# A minibinder against pyridoxine/pyridoxamine 5'-phosphate oxidase

A tryptophan on a strand marked the binding site on pyridoxine/pyridoxamine 5'-phosphate oxidase, alongside a polar loop and a helix bearing both charged and hydrophobic side chains.

Target sequence: MDKTVADLRKDYTLEGLSELEVDLNPFIQFKKWFDQALAGQLPEPNAMTLATVTPDGKPSARMVLLKDFDERGFAFFTNYNSRKGQELAENPLAALVFWWAELERQVRICGYVEKVSETESDQYFDTRPPNSRLGAWVSNQSEVIESREVLERRMQEFYSKYENQEIPRPPHWGGLRVIPTEIEFWQGRSSRLHDRLLYSRLDNGTWKIDRLSP

Starting binder, 72 residues: HLTAFEFWRYAVEFLNRVYAETGDKDAMFFAALFGGHPDSEYLETPEGRLVLASLKASALYDEFLAFAERKR

The two are predicted to dock like this:
């Protein structure tokens, strides 16, 4: 019989998070926690807060979806002309927060942002439904339009244009990757002395693990 | 109350389903515009707000609210 999410929460809050037992590779450790969130059937475990900051220090934040991760970093897709896209082009610093409340877990990531390759963006775009791929061309986030009729005319124009061919990815539609310099794993405990392990990237490309105060 | 992120997620799912099942042209239009963006920030733009207002004024909106209630 599979464990319920309540059973998993009880197990993890009793087991805790030990710097002697975690993987030295934070991406493997993240995958372990991500897979456990999936196994617990948490709603949208790939939802994360993305925090950005302007060059003059003004913060903003919003929810985005993690679409892929590996040792290169954590990838999501966006409109490069959106507010978040413009802010990151001007100041490529970001934080990510995952909150898996049902397991009393948080992951905090800080790092730098870069675009994913054109090939990576094309590959993901091509998985989208055709209607969504068409919509990516019809919409222009930086434009003020007078009425819905403008969008309806564009829809018909692009529908006709791409009726008999593959819909290519628009240049403004693409992926970004947060390349982490720090990753913190937070585990709630029944004792209320919660475990916090901070991975910090070292100059040689390996990671130092420090336990932080609860 | 639905956050903008929840609204966008549920709307894309609902509208694509209605279009697939019925061919409703409004559902196609709204699904294309919401689903053409990889995140919910679109809803905060002038264009996105116009599209959102149009969806709320459409005959689809009561069905959307019932769908969203079942998802929560």

All structures and changes in binding came from computation, not measurement. Each variant was made from the running best, and replacements were carried forward only where stated.

## The target's helix and polar loop

The first variant combined F29Q and Y42A. F29, in binder helix 2, had rested against target R148, L151 and E152, and Y42, in helix 3, against target Q141. Predicted binding placed the pair below the starting design. Q29 hydrogen-bonded to R148 but left L151, while A42 made no lasting contact. Lost aromatic packing at either position could explain the decline.

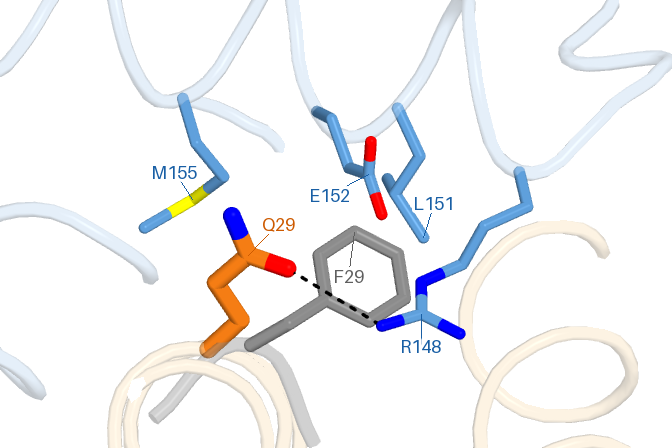
F29Q beside target R148, L151 and E152, with the old side chain gray, the new one orange and target residues blue. These views use one predicted model apiece and draw its polar contacts as dashes; some don't hold up in repeat predictions, and the text doesn't count them.

E41Y and E47A replaced two glutamates. E41, in helix 3, had formed a salt bridge with target K84, and E47, in helix 4, had hydrogen-bonded to target S139 and the N140 backbone. Placed in the running best, the pair left predicted binding about where it was. Y41 lay against target S82, A47 only grazed the loop, and binder Y42 gained a hydrogen bond to S139. Neither glutamate seemed indispensable, although the new contacts may have compensated.

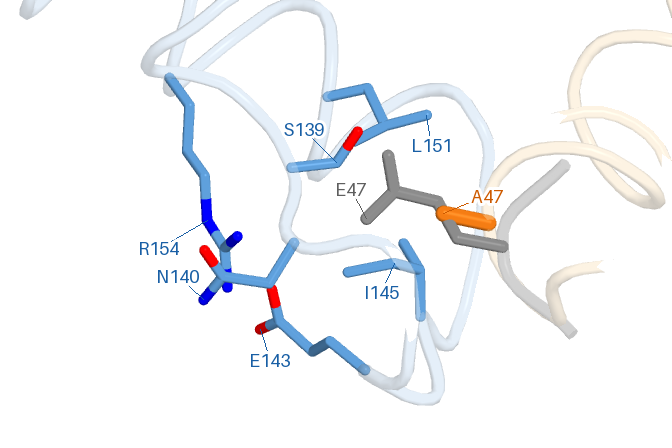
E47A beside target S139, N140 and I145.

F29M and E47R changed the ring on target L151 and the glutamate at target S139. Modelled binding after these replacements was weaker. M29 no longer reached L151, and R47 bonded to the backbone of target V138 but sat close to target R154. Charge repulsion and reduced packing were both plausible costs.

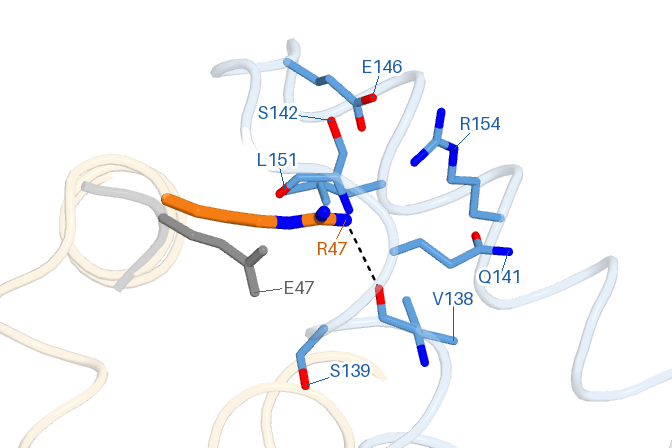
E47R beside target V138, S139 and R154.

## Around the binder's central loop

G36L came with Y42T. The backbone of G36, at the end of helix 2, had hydrogen-bonded to target W173, and Y42 had touched target Q141. With both in place, predicted binding was far weaker than for the running best. The complex could not be modelled reliably, so the new contacts were unknown. Glycine often ends helices in conformations unfavorable for leucine, but that explanation remained conjecture.

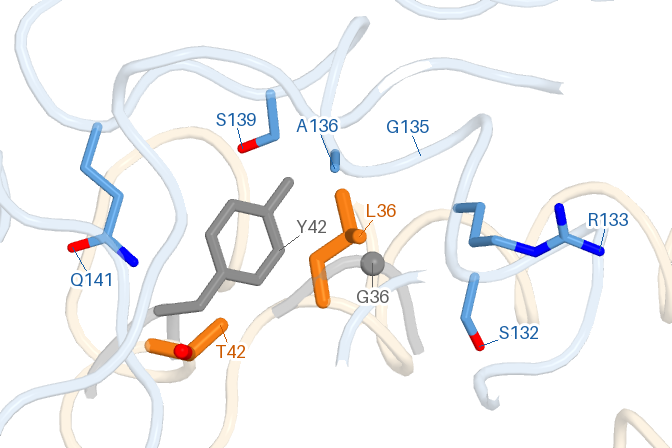
G36L and Y42T with target S132, S139 and Q141.

H37N and S54E were tried together. H37, in the central loop, had hydrogen-bonded to target S139 and Q141, and S54, in helix 4, to target R148. With this pair, the binder was expected to bind more tightly, and both replacements were carried forward. The smaller N37 kept both hydrogen bonds, E54 formed a salt bridge with R148, and binder E41 gained one with target R62. Better charge pairing probably helped, though neither replacement was tested alone.

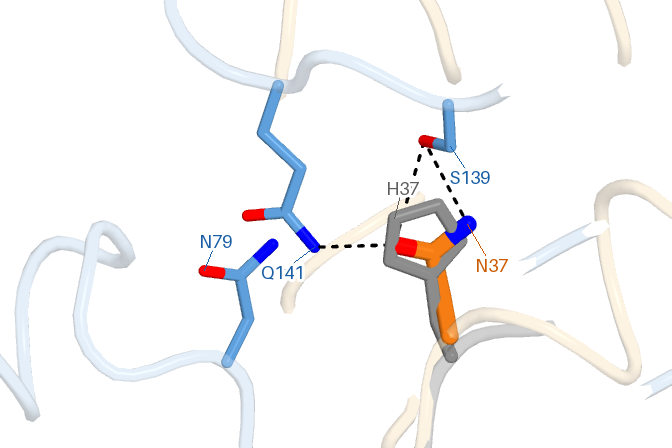
H37N beside target N79, S139 and Q141.

P38D and L50A altered a loop proline nestled against target F77, T78 and W173, and a helix 4 leucine against target I145, S147 and R148. According to the prediction, they made the binder worse at holding the target. D38 paired with target K67, A50 reached only I145, and binder E54 lost its salt bridge. The new ion pair apparently did not repay the lost packing.

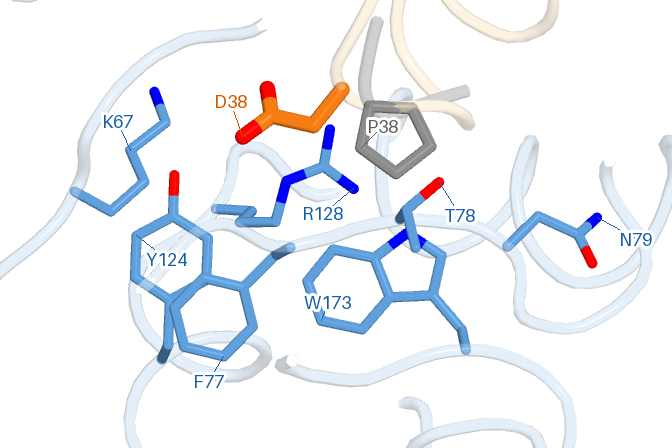
P38D beside target K67, F77 and W173.

D39P accompanied E41L. Loop residue D39 had bonded to target T78 and K84, while E41 had bridged to target R62 and K84. The prediction placed this variant far below the running best. P39 made no persistent contact, and L41 merely leaned on R62. Since E41 had been replaced earlier without net cost, the likelier causes were losing D39, constraining the loop with proline, or removing both acids from K84.

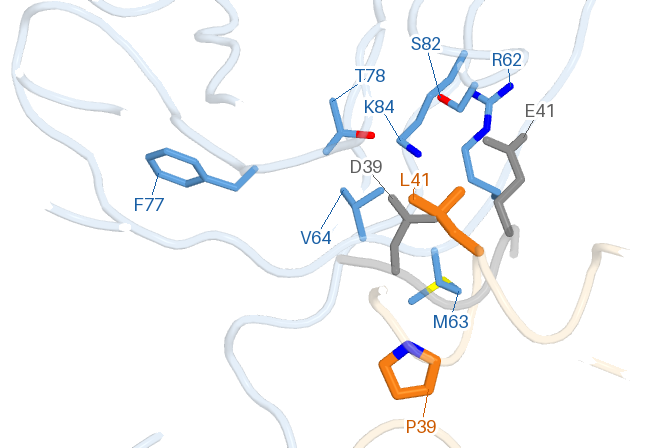
E41L and D39P beside target R62, T78 and K84.

A32Y and E41W replaced a helix 2 alanine touching target N131 and the glutamate between target R62 and K84. Introduced into the running best, they shifted predicted binding very unfavorably. Y32 reached target N131, L134 and M155, and W41 traded its salt bridges for contact with target N79, S82 and Q141. Two large rings may have fitted poorly despite touching more residues.

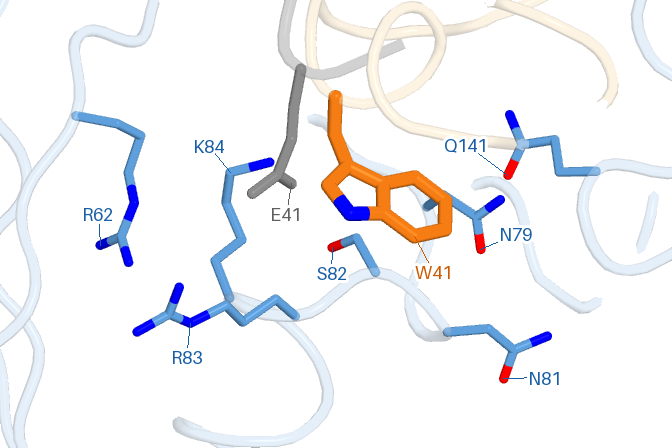
E41W beside target R62, N79, S82 and K84.

## Helix 4 and the nearby loops

L50M alone changed the leucine lying on target I145, S147 and R148. Computed binding afterward was about the same, and leucine stayed. M50 kept those partners and added target L151, suggesting that either sizeable hydrophobic side chain could cover this patch.

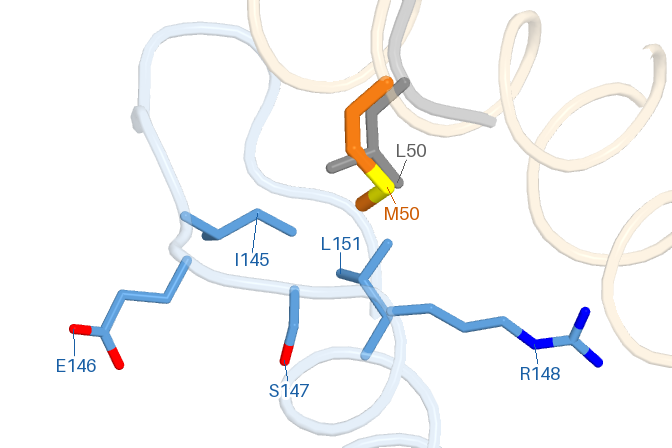
L50M beside target I145, S147, R148 and L151.

F30T was paired with P46V. F30, in helix 2, had only brushed target R148, and P46, at the start of helix 4, had contacted target V144. With these in place, modelled binding was weaker than for the running best. T30 remained marginal, and V46 lost V144. That loss, or a less stable binder fold, might have been responsible.

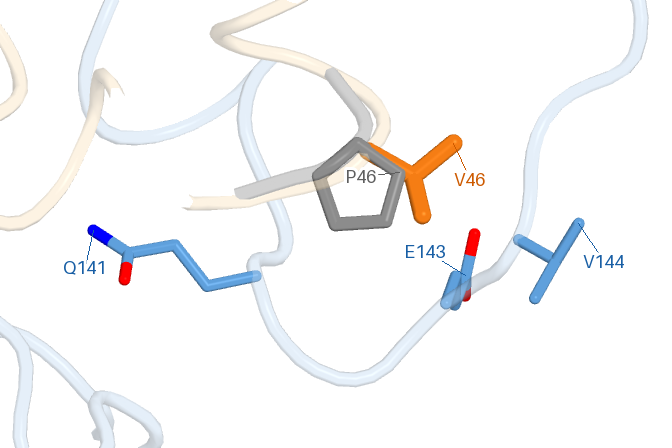
P46V beside target Q141, E143 and V144.

N37D and P38D changed neighboring loop residues, the first bonded to target S139 and Q141, the second seated on target F77, T78 and W173. With both, the binder was expected to bind less tightly. D37 exchanged S139 for target N79, while D38 bonded to target K67, R128 and Y124. These polar contacts perhaps failed to offset leaving the aromatic patch and stripping water from adjacent acids.

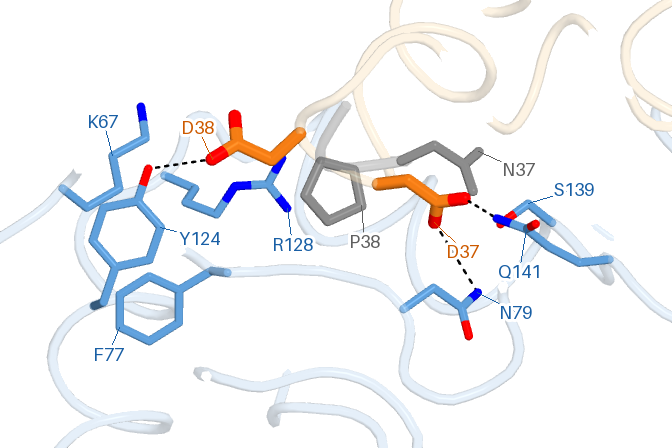
P38D and N37D beside target K67, N79, R128 and Q141.

## Helix 1 and the target's strands

F5S came with Y42K. F5, in helix 1, had covered target A47, M63 and L65, and Y42 had rested on target Q141. According to the prediction, the pair made the binder much worse at holding the target. S5 hydrogen-bonded to target E44 but abandoned the hydrophobic patch, K42 found no stable partner, and binder N37 lost both hydrogen bonds. Removing both rings probably loosened two parts of the interface.

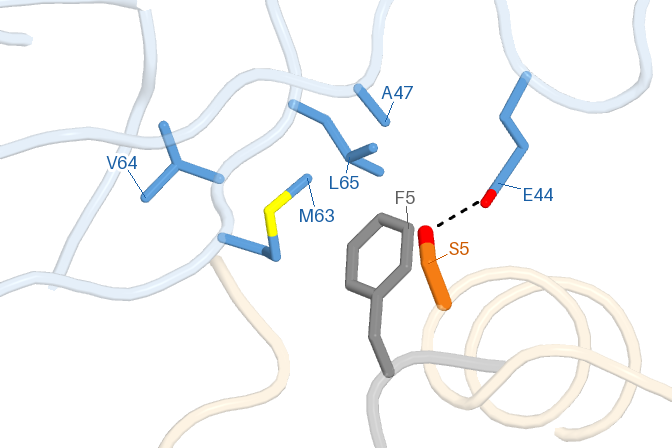
F5S beside target E44, A47, M63 and L65.

F5Y added a hydroxyl to the same ring on target A47, M63 and L65. The prediction placed it roughly level with the running best, so phenylalanine stayed. Y5 retained M63 and L65 and hydrogen-bonded to target E44. The ring appeared to do the useful work, with no net gain from the hydroxyl.

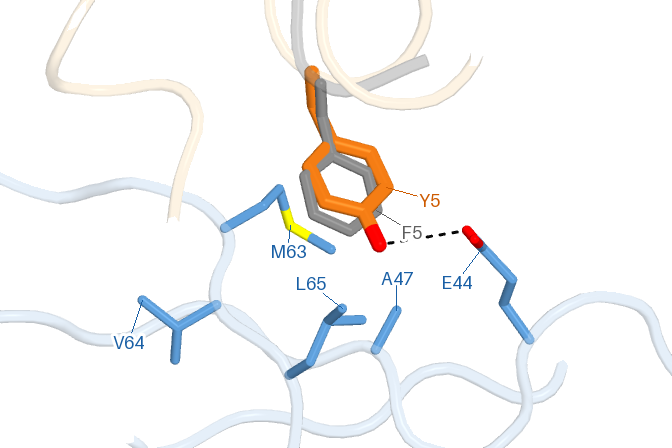
F5Y beside target E44, M63 and L65.

## Packing along the binder's helices

E47Q and L50D changed the glutamate bonded to target S139 and N140 and the leucine on target I145, S147 and R148. Placed in the running best, they shifted computed binding unfavorably. Q47 touched only target L151, and D50 only I145. Because E47A had been tolerated in another pairing, putting a charge against hydrophobic I145 seemed the likelier cause.

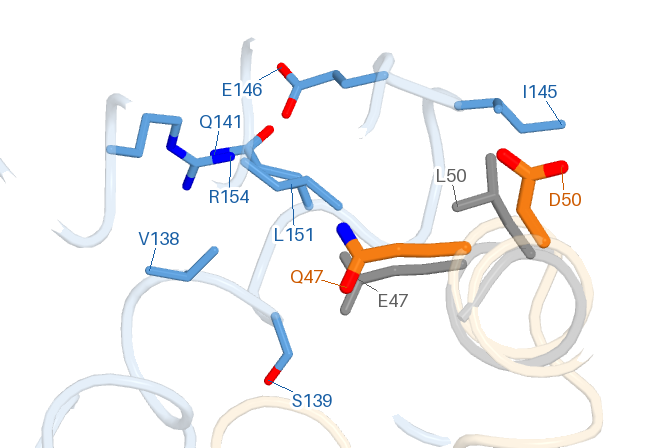
E47Q and L50D beside target S139, I145 and L151.

L15A shortened a helix 1 residue that had no sustained target contact. Predicted binding after it was stronger, and it was carried forward. A15 made no lasting contact either, but binder M28 now lay against target M155 and Y159. A small repacking within the binder may have allowed this, though the contacts gave no direct explanation.

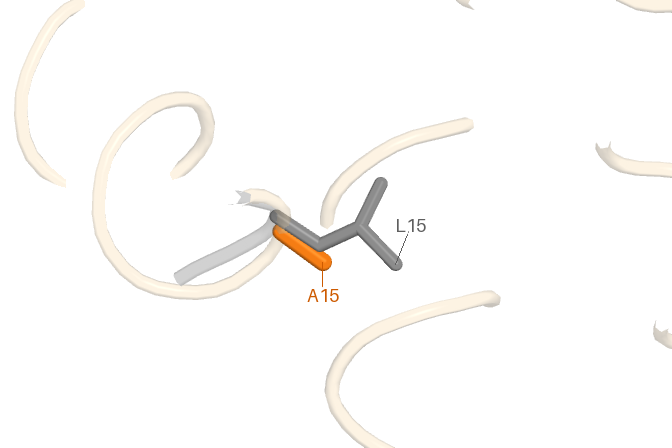
L15A, with no target residue near enough to be drawn.

L33M was combined with P38D. L33, in helix 2, had sat among target V138, S139, L151 and M155, and P38 against target F77, T78 and W173. With both in place, predicted binding was weaker than for the running best. M33 lost M155, while D38 kept W173 and paired with target R128 but left F77 and T78. Lost nonpolar contact was again a plausible cause, although P38D was never tested alone.

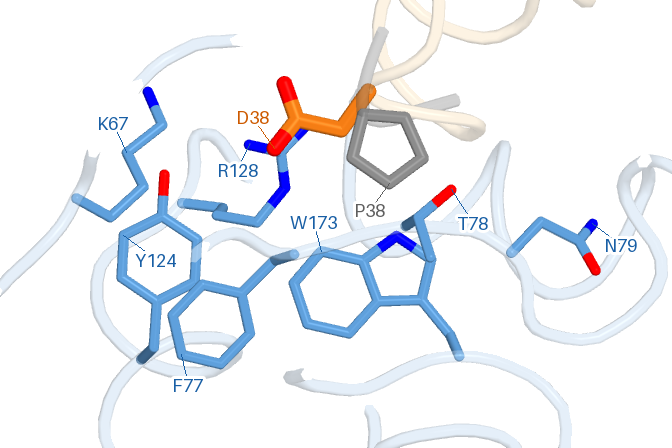
P38D beside target F77, R128 and W173.

F29N and L50K replaced two residues flanking target R148. F29 had also touched target L151, E152 and M155, and L50 target I145 and S147. With this pair, the binder was expected to bind far less tightly. N29 only skimmed the target helix, and K50 kept just I145. Losing hydrophobic cover on both sides, and bringing a positive charge near the arginine, probably accounted for the drop.

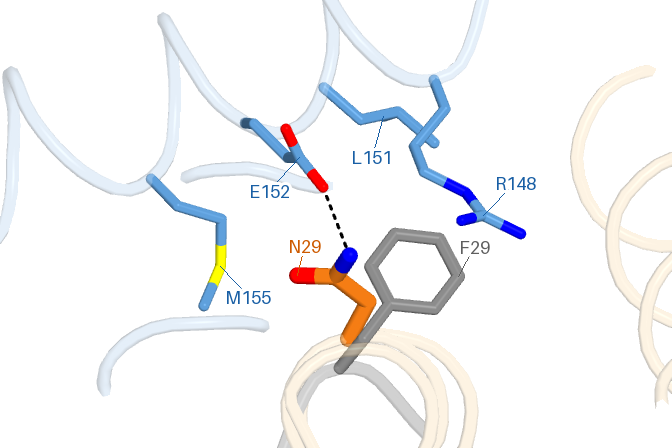
F29N beside target R148, L151, E152 and M155.

## The whole interface

The overall best design carried L15A, H37N and S54E. Its interface was modelled with confidence, and its predicted binding was far better than that of the start.

Final sequence: HLTAFEFWRYAVEFANRVYAETGDKDAMFFAALFGGNPDSEYLETPEGRLVLAELKASALYDEFLAFAERKR

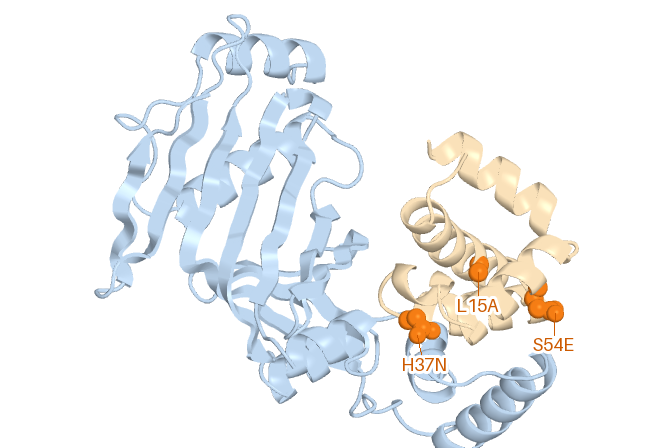
The final complex, with the target pale blue, the binder pale orange and the side chains changed by L15A, H37N and S54E as orange spheres.

The predictions favored an aromatic ring at binder position 5 over target M63 and L65, hydrophobic F29 and L33 against target L151 and M155, and leucine or methionine at 50 beside target I145. In and around the central loop, they favored G36 and P38 at target W173, asparagine at 37 for target S139 and Q141, and an acid at 39 for target K84. Target R148 was matched by acids at binder 26 and 54, while alanine was preferred to leucine at 15, off the interface.

The predictions disfavored small or polar replacements on the hydrophobic patches, bulk at binder 32 or 36, and positive charge near target R148 or R154, although these lessons rested on paired replacements. Extra hydrogen bonds or salt bridges did not rescue variants that gave up the packing at binder positions 5, 29 or 38.